User: The target is NrdH-redoxin from Bacillales, possibly just one domain of it, and the binder is a nanobody. Where do they meet?

Target sequence: MSSSKKIVLWSRKGCQACQELKAFLAEKGYSYENVDVEGRDYLRDILELKYGVRHVPVVEIGSHGIYEGITDSDFARIERLLSGSERSGGES

Starting nanobody: QVQLVESGGALVQPGGSLRLSCAASGFTSSHSVTRWYRQAPGKEREWVAGINSGGRYKKYEDSVKGRFTISRDDARNTVYLQMNSLKPEDTAVYYCAKIELGFAYELDTYWGQGTQVTVSS

Folding the sequences together gives this model.
């Protein structure tokens, strides 16, 4: 299994929970892609279609087309998923 | 990669109905979404309806609510758009798209070739 996982953070300006997640990811040394939903309602529409929520933050973690969406800022679950990906080397 | 093929477009009278299909082949991710878009001549492509991979969440653009229904058939790997009470303003090329988590830190969108719907008397 590949050890690399992609991280996508759906966020907006002025969102304290978003800043806390960004700080957490940076402190742990994880790279992530930021999707800024500020002023872009179609991105919130996509979130709602994906996960039933329009709020941010939302963290998506996955590889090879299989990923999890975390909509409740569960840092322990986020870290568990990322720790597994760091130890899950291999092919896919 | 995902390949998408739309079908079902036709010429129909106002008030009529059509069912569009978006058949997917290839790998699809666990949380991809499928959306229908349409583009009339000289206009920008606009969003119409969407459905998630599990079918639980559906959304519709306001002008089609109550007239269009999106659904999916997992056995056929196909998403449908049932279009009722069609109006001349629904005339457009209809495209389906899949939106997935991308490898380059962006959302990937895969498009079909489109199917023409024409509503005229």
């Amino acid at each position: 299994m590949s050890s690399s996982k992609k991280i996508v953070l759906w966020s907006r300006k002025g969102c304290q929970a978003c800043q806390e997640l960004k700080a957490f990811l940076a402190e742990k040394g994880y790279s992530y892609e930021n999707v800024d939903v500020e002023g872009r309602d179609y991105l919130r529409d996509i979130l709602e279609l994906k996960y039933g929520v329009r709020h941010v933050p939302v963290v998506e973690i996955g590889s090879h087309g299989i990923y999890e969406g975390i909509t409740d800022s569960d840092f322990a679950r986020i870290e568990r998923l990322l720790s597994g990906s760091e130890r899950s080397g291999g092919e896919s | 990669q995902v390949q998408l093929v739309e079908s079902g477009g036709a010429l129909v009278q106002p008030g009529g109905s059509l069912r569009l299909s978006c058949a997917a082949s290839g790998f699809t991710s666990s949380h991809s979404v499928t959306r229908w878009y349409r583009q009339a001549p000289g206009k920008e492509r606009e969003w119409v309806a969407g459905i998630n991979s599990g079918g639980r969440y559906k959304k519709y653009e306001d002008s089609v609510k109550g007239r269009f229904t999106i659904s999916r058939d997992d056995a056929r790997n196909t998403v449908y758009l049932q279009m009722n009470s069609l109006k001349p303003e629904d005339t457009a090329v209809y495209y389906c798209a899949k939106i997935e988590l991308g490898f380059a830190y962006e959302l990937d969108t895969y498009w079909g070739q489109g199917t023409q719907v024409t509503v005229s008397s």

Model: The site includes a helical stretch of the target from L43 to Y51, strand residues such as K6, V8 and E60, and the region from H64 to Y67. All structures and changes in binding here are computed, not measured. Numbering is sequential along each chain, with no antibody scheme.

User: Call the best design so far the template, with every mutation made on the nanobody. The first step is T34->V with L107->Y. T34 grazes target L49, and L107 has no stable contact. Does the pair improve or worsen binding?

Model: Neither; it looks neutral in the prediction, so the template stays. Neither new side chain holds onto the target, which may explain the indifference, although binder S30 loses its backbone hydrogen bond with target G65.

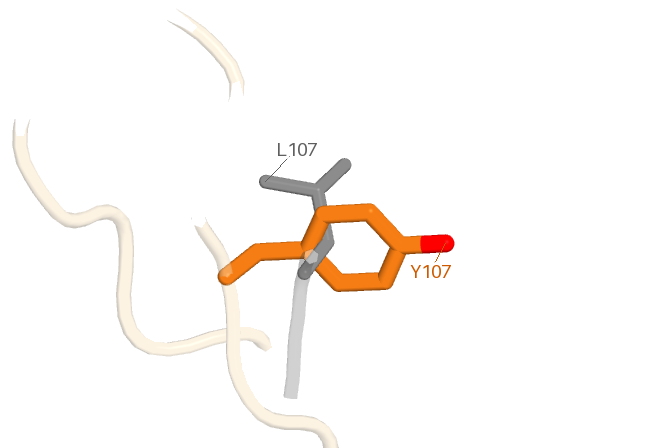
L107->Y, with the old binder overlaid on the new pose: old side chains are gray, new ones orange and target residues blue, though none is near enough here. Throughout, dashed lines are the polar contacts of just the one model drawn; only those that persist from model to model count as bonds in the text.

User: Binder K59 forms a salt bridge with target E48 near the like-charged R54, while Y105 has no lasting partner. Would K59->H with Y105->D strengthen the grip?

Model: No, the predicted grip weakens, and no reliable pose emerges. Mostly uncharged histidine could forfeit the salt bridge, but either mutation may be responsible.

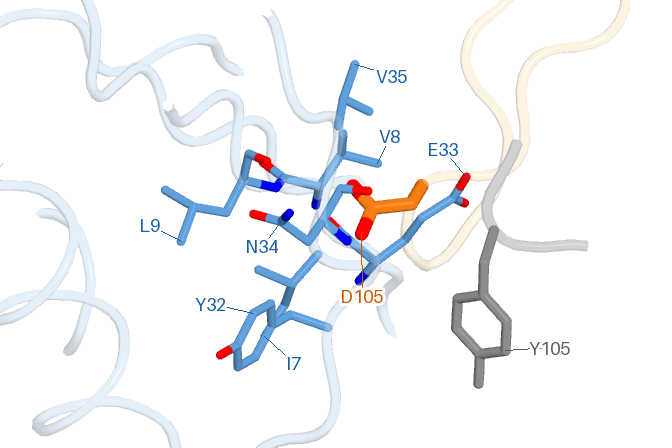
Y105->D, overlaid on the earlier pose, with target V8, E33 and V35.

User: Binder S29 rests against target G65, and R35 skims Y42, I46 and L49. Does a variant with S29->F and R35->Y bind less or more avidly than the template?

Model: Less avidly, by prediction. Its placement is uncertain, so crowding by the two aromatic rings is only a guess.

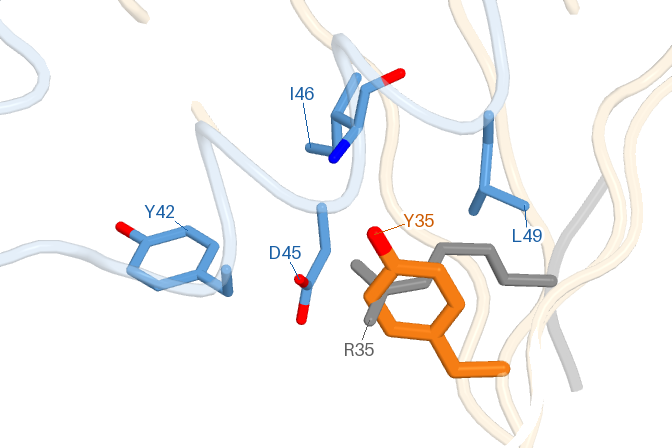
R35->Y beside target Y42, D45, I46 and L49.

User: Binder V33 lies against target L49 and K50, which N52 only brushes. Is a variant with V33->D and N52->W worse at binding?

Model: Yes, it is predicted to be worse, with no dependable pose. A charge beside leucine could be costly, as could tryptophan's bulk.

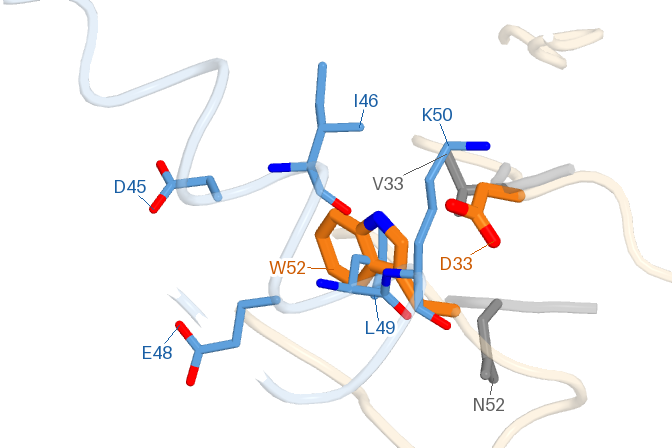
V33->D and N52->W, overlaid on the earlier pose, near target L49 and K50.

User: Binder S30 shares a backbone hydrogen bond with target G65, and N52 still brushes L49 and K50. What does S30->R with N52->D do to binding?

Model: It weakens predicted binding. The variant cannot be placed with confidence, so contacts offer no explanation.

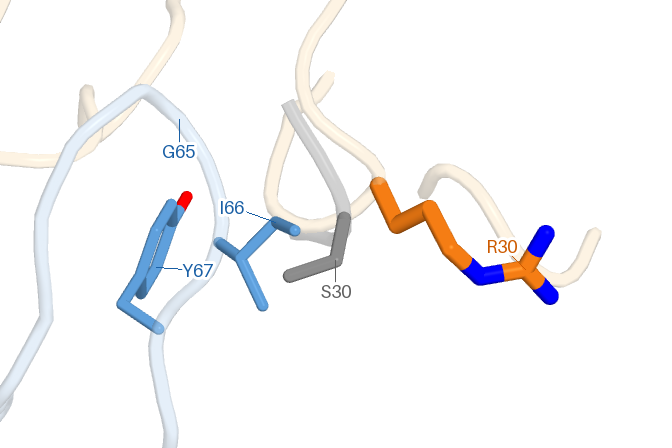
S30->R, overlaid on the earlier pose, with target G65, I66 and Y67.

User: Binder K59 pairs with target E48, and I99 touches I46. Would you expect K59->R with I99->L to help engagement?

Model: No, predicted engagement seems unaffected, and the starting design remains the template. Arginine keeps the positive charge and the salt bridge. Leucine loses the I46 contact, apparently at little net cost.

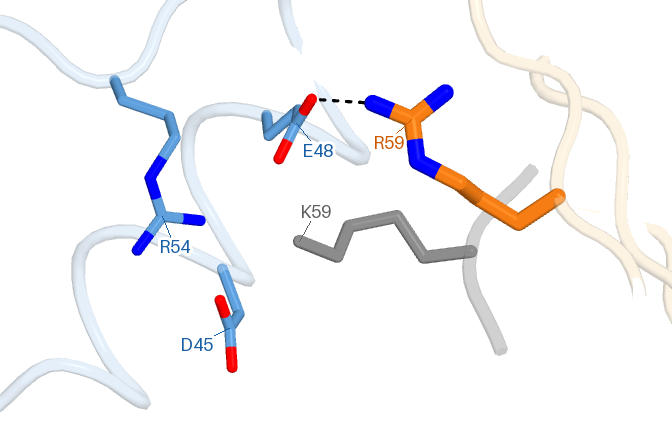
K59->R with target D45, E48 and R54.

User: In CDR3, F103 touches only target K6, and Y105 holds nothing steadily. Can you tell me whether F103->I with Y105->P improves or worsens binding?

Model: It greatly improves predicted binding, and this becomes the template. I103 nestles among target K6, V8, E60, I61, H64 and Y67, pairing its backbone with that of H64. P105 meets target W10, V35 and L43. Binder L101, A104 and E106 gain contacts too, though the K59 salt bridge goes. Branched isoleucine and rigid proline may together seat the loop against this largely nonpolar patch.

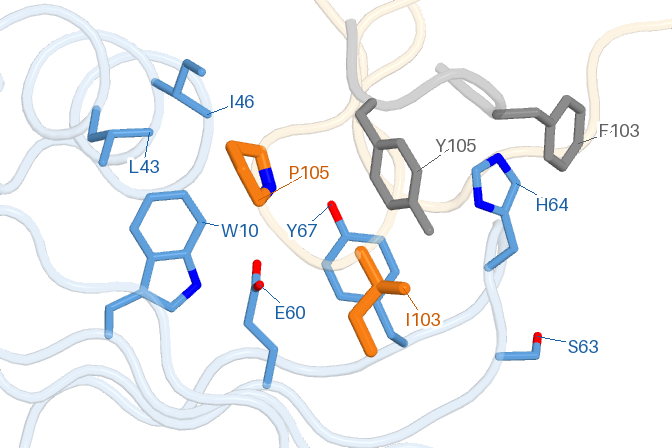
F103->I and Y105->P, with the old binder overlaid on the new pose, among target W10, L43, E60, H64 and Y67.

User: Binder H31 now touches target Y51 and Y67 and hydrogen-bonds to the Y67 backbone, while P105 sits on W10, V35 and L43. Would H31->P with P105->Q tighten the grip?

Model: No, the computed grip is far weaker, with no trustworthy pose. Proline cannot reproduce histidine's hydrogen bond, and glutamine puts a flexible polar group on a greasy surface; either might hurt.

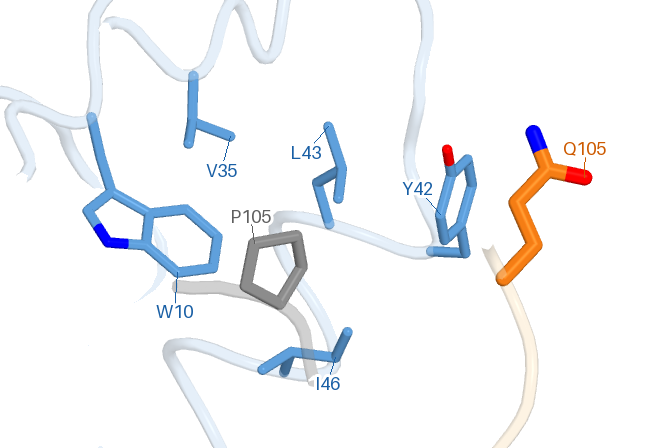
P105->Q, overlaid on the earlier pose, with target W10, V35 and L43.

User: Binder I103 occupies the pocket around target V8 and I61 and bonds to H64. With I103->F alone, is binding less or more avid?

Model: Far less avid, as modelled. Phenylalanine reaches much the same pocket and gains a backbone hydrogen bond to target K50, but loses the one with H64. Binder A104 also lets go of target V8 and E60. The ring probably displaces the loop, and the result suggests that isoleucine matters even with P105 present.

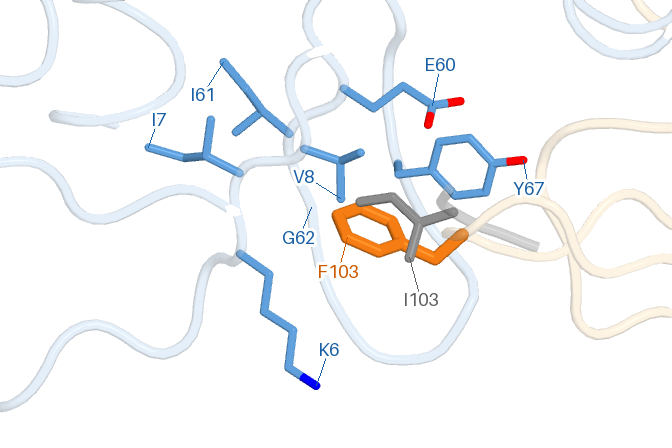
I103->F among target K6, V8, E60, I61, G62 and Y67.

User: Binder T28 grazes target G65 and I66, and I103 fills its pocket. Is a variant with T28->M and I103->V worse than the template?

Model: Yes, predicted binding is far worse, and the pose is unresolved. Valine may underfill the pocket, but its effect cannot be separated from methionine's.

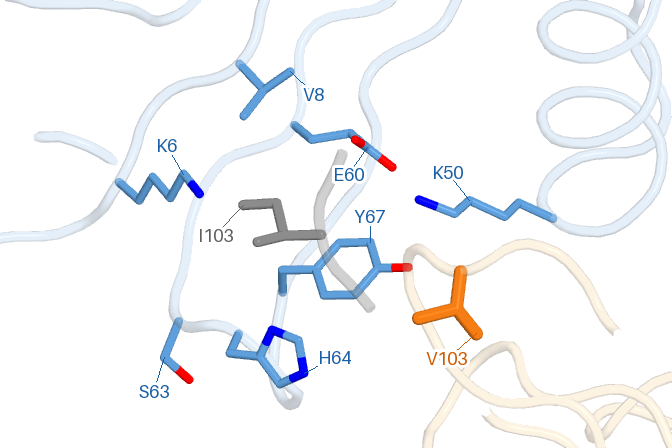
I103->V, overlaid on the earlier pose, with target K6, V8, H64 and Y67.

User: G55 in CDR2 has no persistent target contact. What does G55->I do?

Model: It weakens computed binding. I55 reaches target Y51 and I103 adds G62, but P105 leaves target W10. Perhaps CDR2 needs glycine's backbone freedom more than an extra contact.

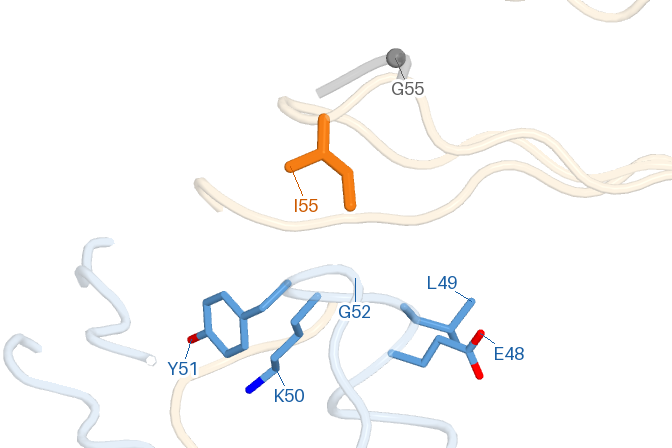
G55->I, with the old binder overlaid on the new pose, beside target E48 through G52.

User: Binder S29 hydrogen-bonds to the backbone of target G65, and H31 to that of Y67 while touching Y51 and Y67. Should S29->F with H31->V help engagement?

Model: No, it is expected to hinder engagement severely. No convincing pose appears, but neither new side chain can form those hydrogen bonds, a plausible cause.

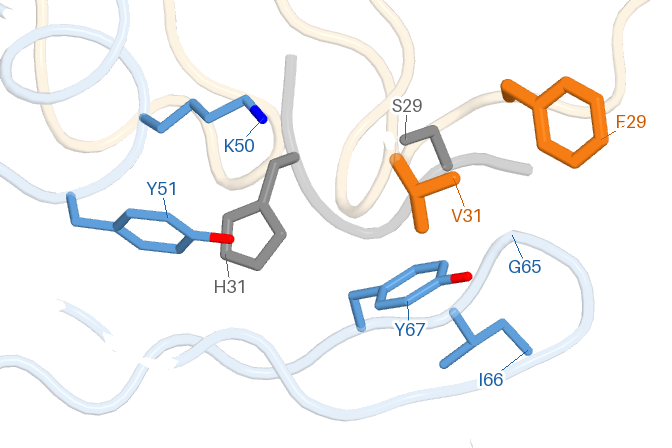
S29->F and H31->V with target Y51, G65 and Y67.

User: In the template, S29 bonds to the backbone of target G65, and N52 only skims target L49. Does S29->T with N52->Y improve or worsen binding?

Model: It greatly worsens predicted binding, leaving no reliable pose to inspect. Threonine keeps a hydroxyl but adds a branch, and tyrosine is much larger than asparagine. Either could crowd the interface.

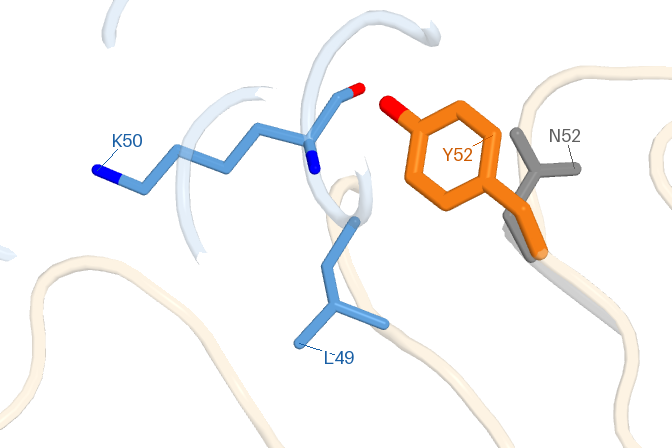
N52->Y, overlaid on the earlier pose, with target L49 and K50.

User: Binder A104 touches target V8, with backbone hydrogen bonds to K50 and E60, and L107 now leans on target I46. Would A104->G with L107->F strengthen the grip?

Model: Yes, it strengthens predicted binding, and both mutations join the template. G104 keeps both hydrogen bonds without touching V8, and F107 stays on I46. P105 loses target W10 and L43, and E106 its bond to H64, so the contacts do not readily explain the gain. Glycine might relax the loop, or the ring might cover I46 better.

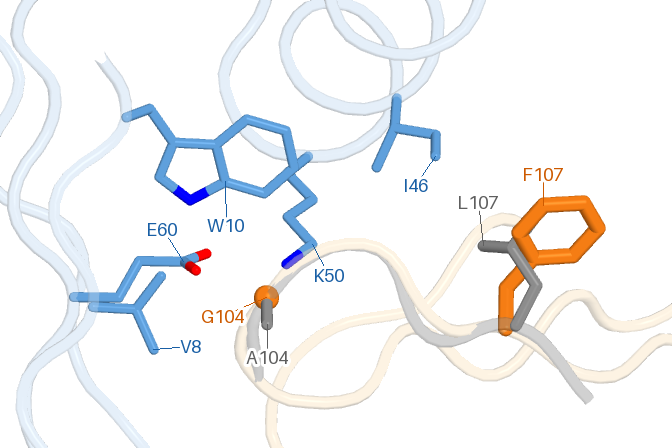
A104->G and L107->F with target V8, W10, I46, K50 and E60.

User: Binder I103 now touches target K6, V8, Y67 and the run from E60 to H64, still pairing its backbone with H64. Does I103->F on this template bind less or more avidly?

Model: Far less avidly, according to the prediction. F103 keeps most of those neighbors but loses both the contact and the hydrogen bond with H64. Binder S30 also loses its bond to the backbone of target Y67. Even with a flexible glycine next door, the ring seems to be the wrong shape for the pocket.

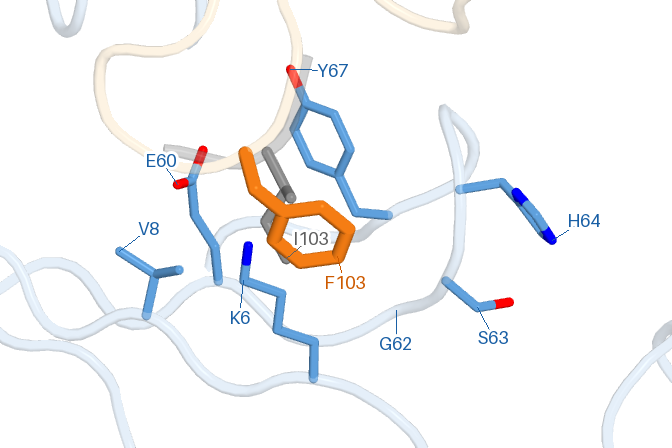
I103->F among target K6, V8, E60, S63, H64 and Y67.

User: V33 in CDR1 rests on target L49. Is the V33->A variant worse at binding than the template?

Model: No, it is predicted to be better, and it becomes the template. A33 still touches L49, and binder N52 now settles against that leucine too. Binder S53 gains a backbone hydrogen bond with L49 and a contact with target K50. Trimming valine to a single methyl group probably lets CDR2 approach the helix while keeping a nonpolar surface against the leucine.

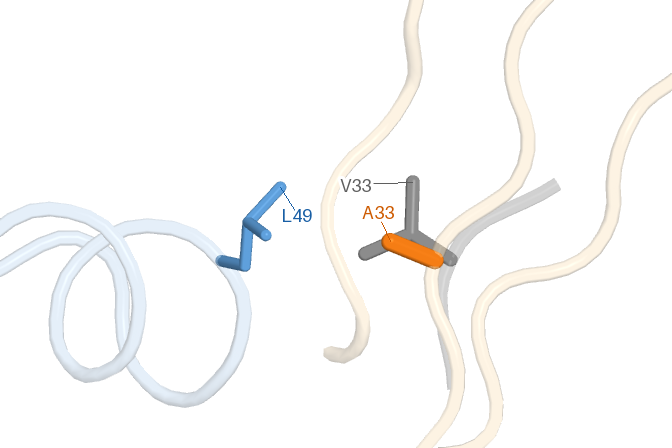
V33->A beside target L49.

User: Binder S30 touches target I66, pairs its backbone with G65, and bonds through its side chain to the backbones of G65 and Y67. Binder S53 holds target L49 and K50. What does S30->E with S53->D do to binding?

Model: It weakens modelled binding. E30 keeps the backbone pairing and the I66 contact but lacks serine's side-chain bonds, and D53 merely grazes L49 and K50. Binder H31 picks up a bond to the backbone of target Y67, apparently too little to compensate. Charged carboxylates cannot donate hydrogen bonds as a hydroxyl does, and they may fit poorly so close to the target's backbone.

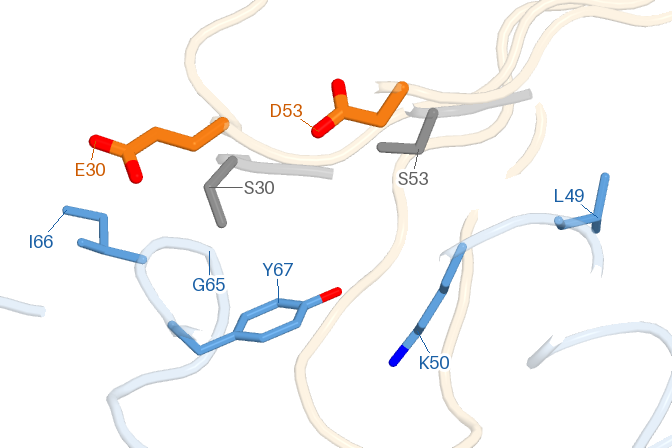
S30->E and S53->D with target L49, K50, G65, I66 and Y67.

User: Binder S53 pairs its backbone with target L49 and touches K50, while I103 sits in its pocket, bonded to target H64. Would you expect S53->P with I103->F to help engagement?

Model: No, the prediction is that it hinders engagement badly. P53 scarcely reaches L49 and K50, and proline has no backbone NH to donate. F103 again loses H64. Binder S30 gives up its hydrogen bonds to target G65 and Y67, although P105 regains target W10. Phenylalanine alone was very damaging in earlier steps, so it could account for much of this, and proline's share is unclear.

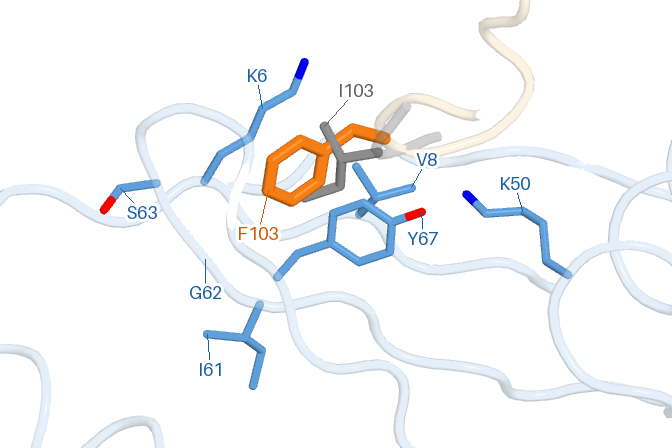
I103->F among target K6, V8, K50, I61, G62 and Y67.

User: Binder G55 still has no lasting contact with the target. Does G55->I improve or worsen binding on the present template?

Model: It worsens predicted binding. I55 again reaches target Y51, but binder S53 loses its hold on target L49 and K50. Binder N52 trades its packing against L49 for a hydrogen bond to that residue's backbone, and H31 gains one to the backbone of target Y67. A bulky, branched residue in place of glycine probably reshapes CDR2, costing more than the new contacts return.

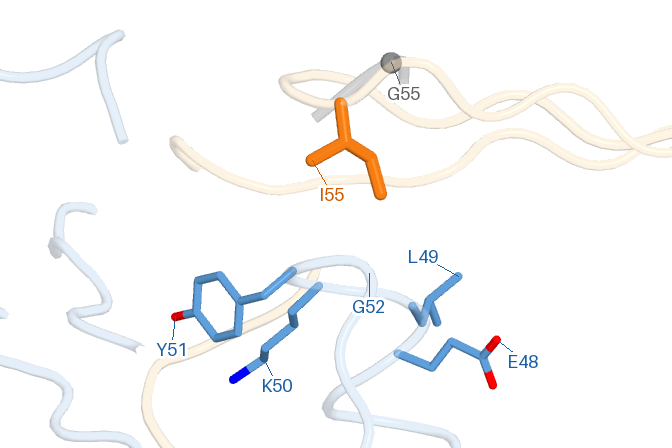
G55->I beside target E48, L49, K50, Y51 and G52.

User: Which design comes out best overall?

Model: The template carrying V33->A, F103->I, A104->G, Y105->P and L107->F. It is predicted to bind far better than the starting nanobody, and its interface is modelled with moderate confidence.

Final nanobody: QVQLVESGGALVQPGGSLRLSCAASGFTSSHSATRWYRQAPGKEREWVAGINSGGRYKKYEDSVKGRFTISRDDARNTVYLQMNSLKPEDTAVYYCAKIELGIGPEFDTYWGQGTQVTVSS

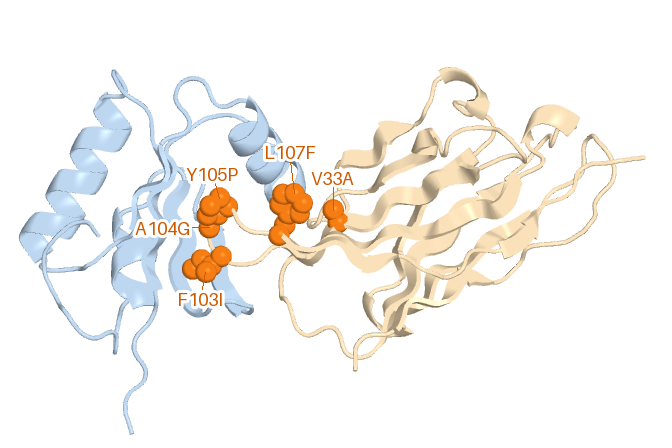
The whole final complex, with the target pale blue, the binder pale orange and the side chains that differ from the start as orange spheres.

User: So what does this target want from a binder?

Model: The predictions favor a CDR3 anchored by isoleucine at 103, filling the pocket among target K6, V8, E60, I61 and Y67 and pairing its backbone with H64. Around it, the best design has L101 on target L49 and K50, G104 bonding to target K50 and E60, P105 on target V35, and F107 on target I46. The residues at 104, 105 and 107 each arrive in a paired step, so their separate contributions are unknown.

Elsewhere the predictions favor small side chains that let the backbones approach: S30 against target G65 to Y67, and A33 and S53 at target L49. Binder H31 lies against target Y51 and Y67, and either lysine or arginine at 59 can pair with target E48.

The clearest things to avoid are phenylalanine at 103 and isoleucine at 55, each of which lowers predicted binding on its own. Variants with charges at 30, 33 or 53, or large rings at 29 or 52, also fare poorly, though always alongside a second mutation.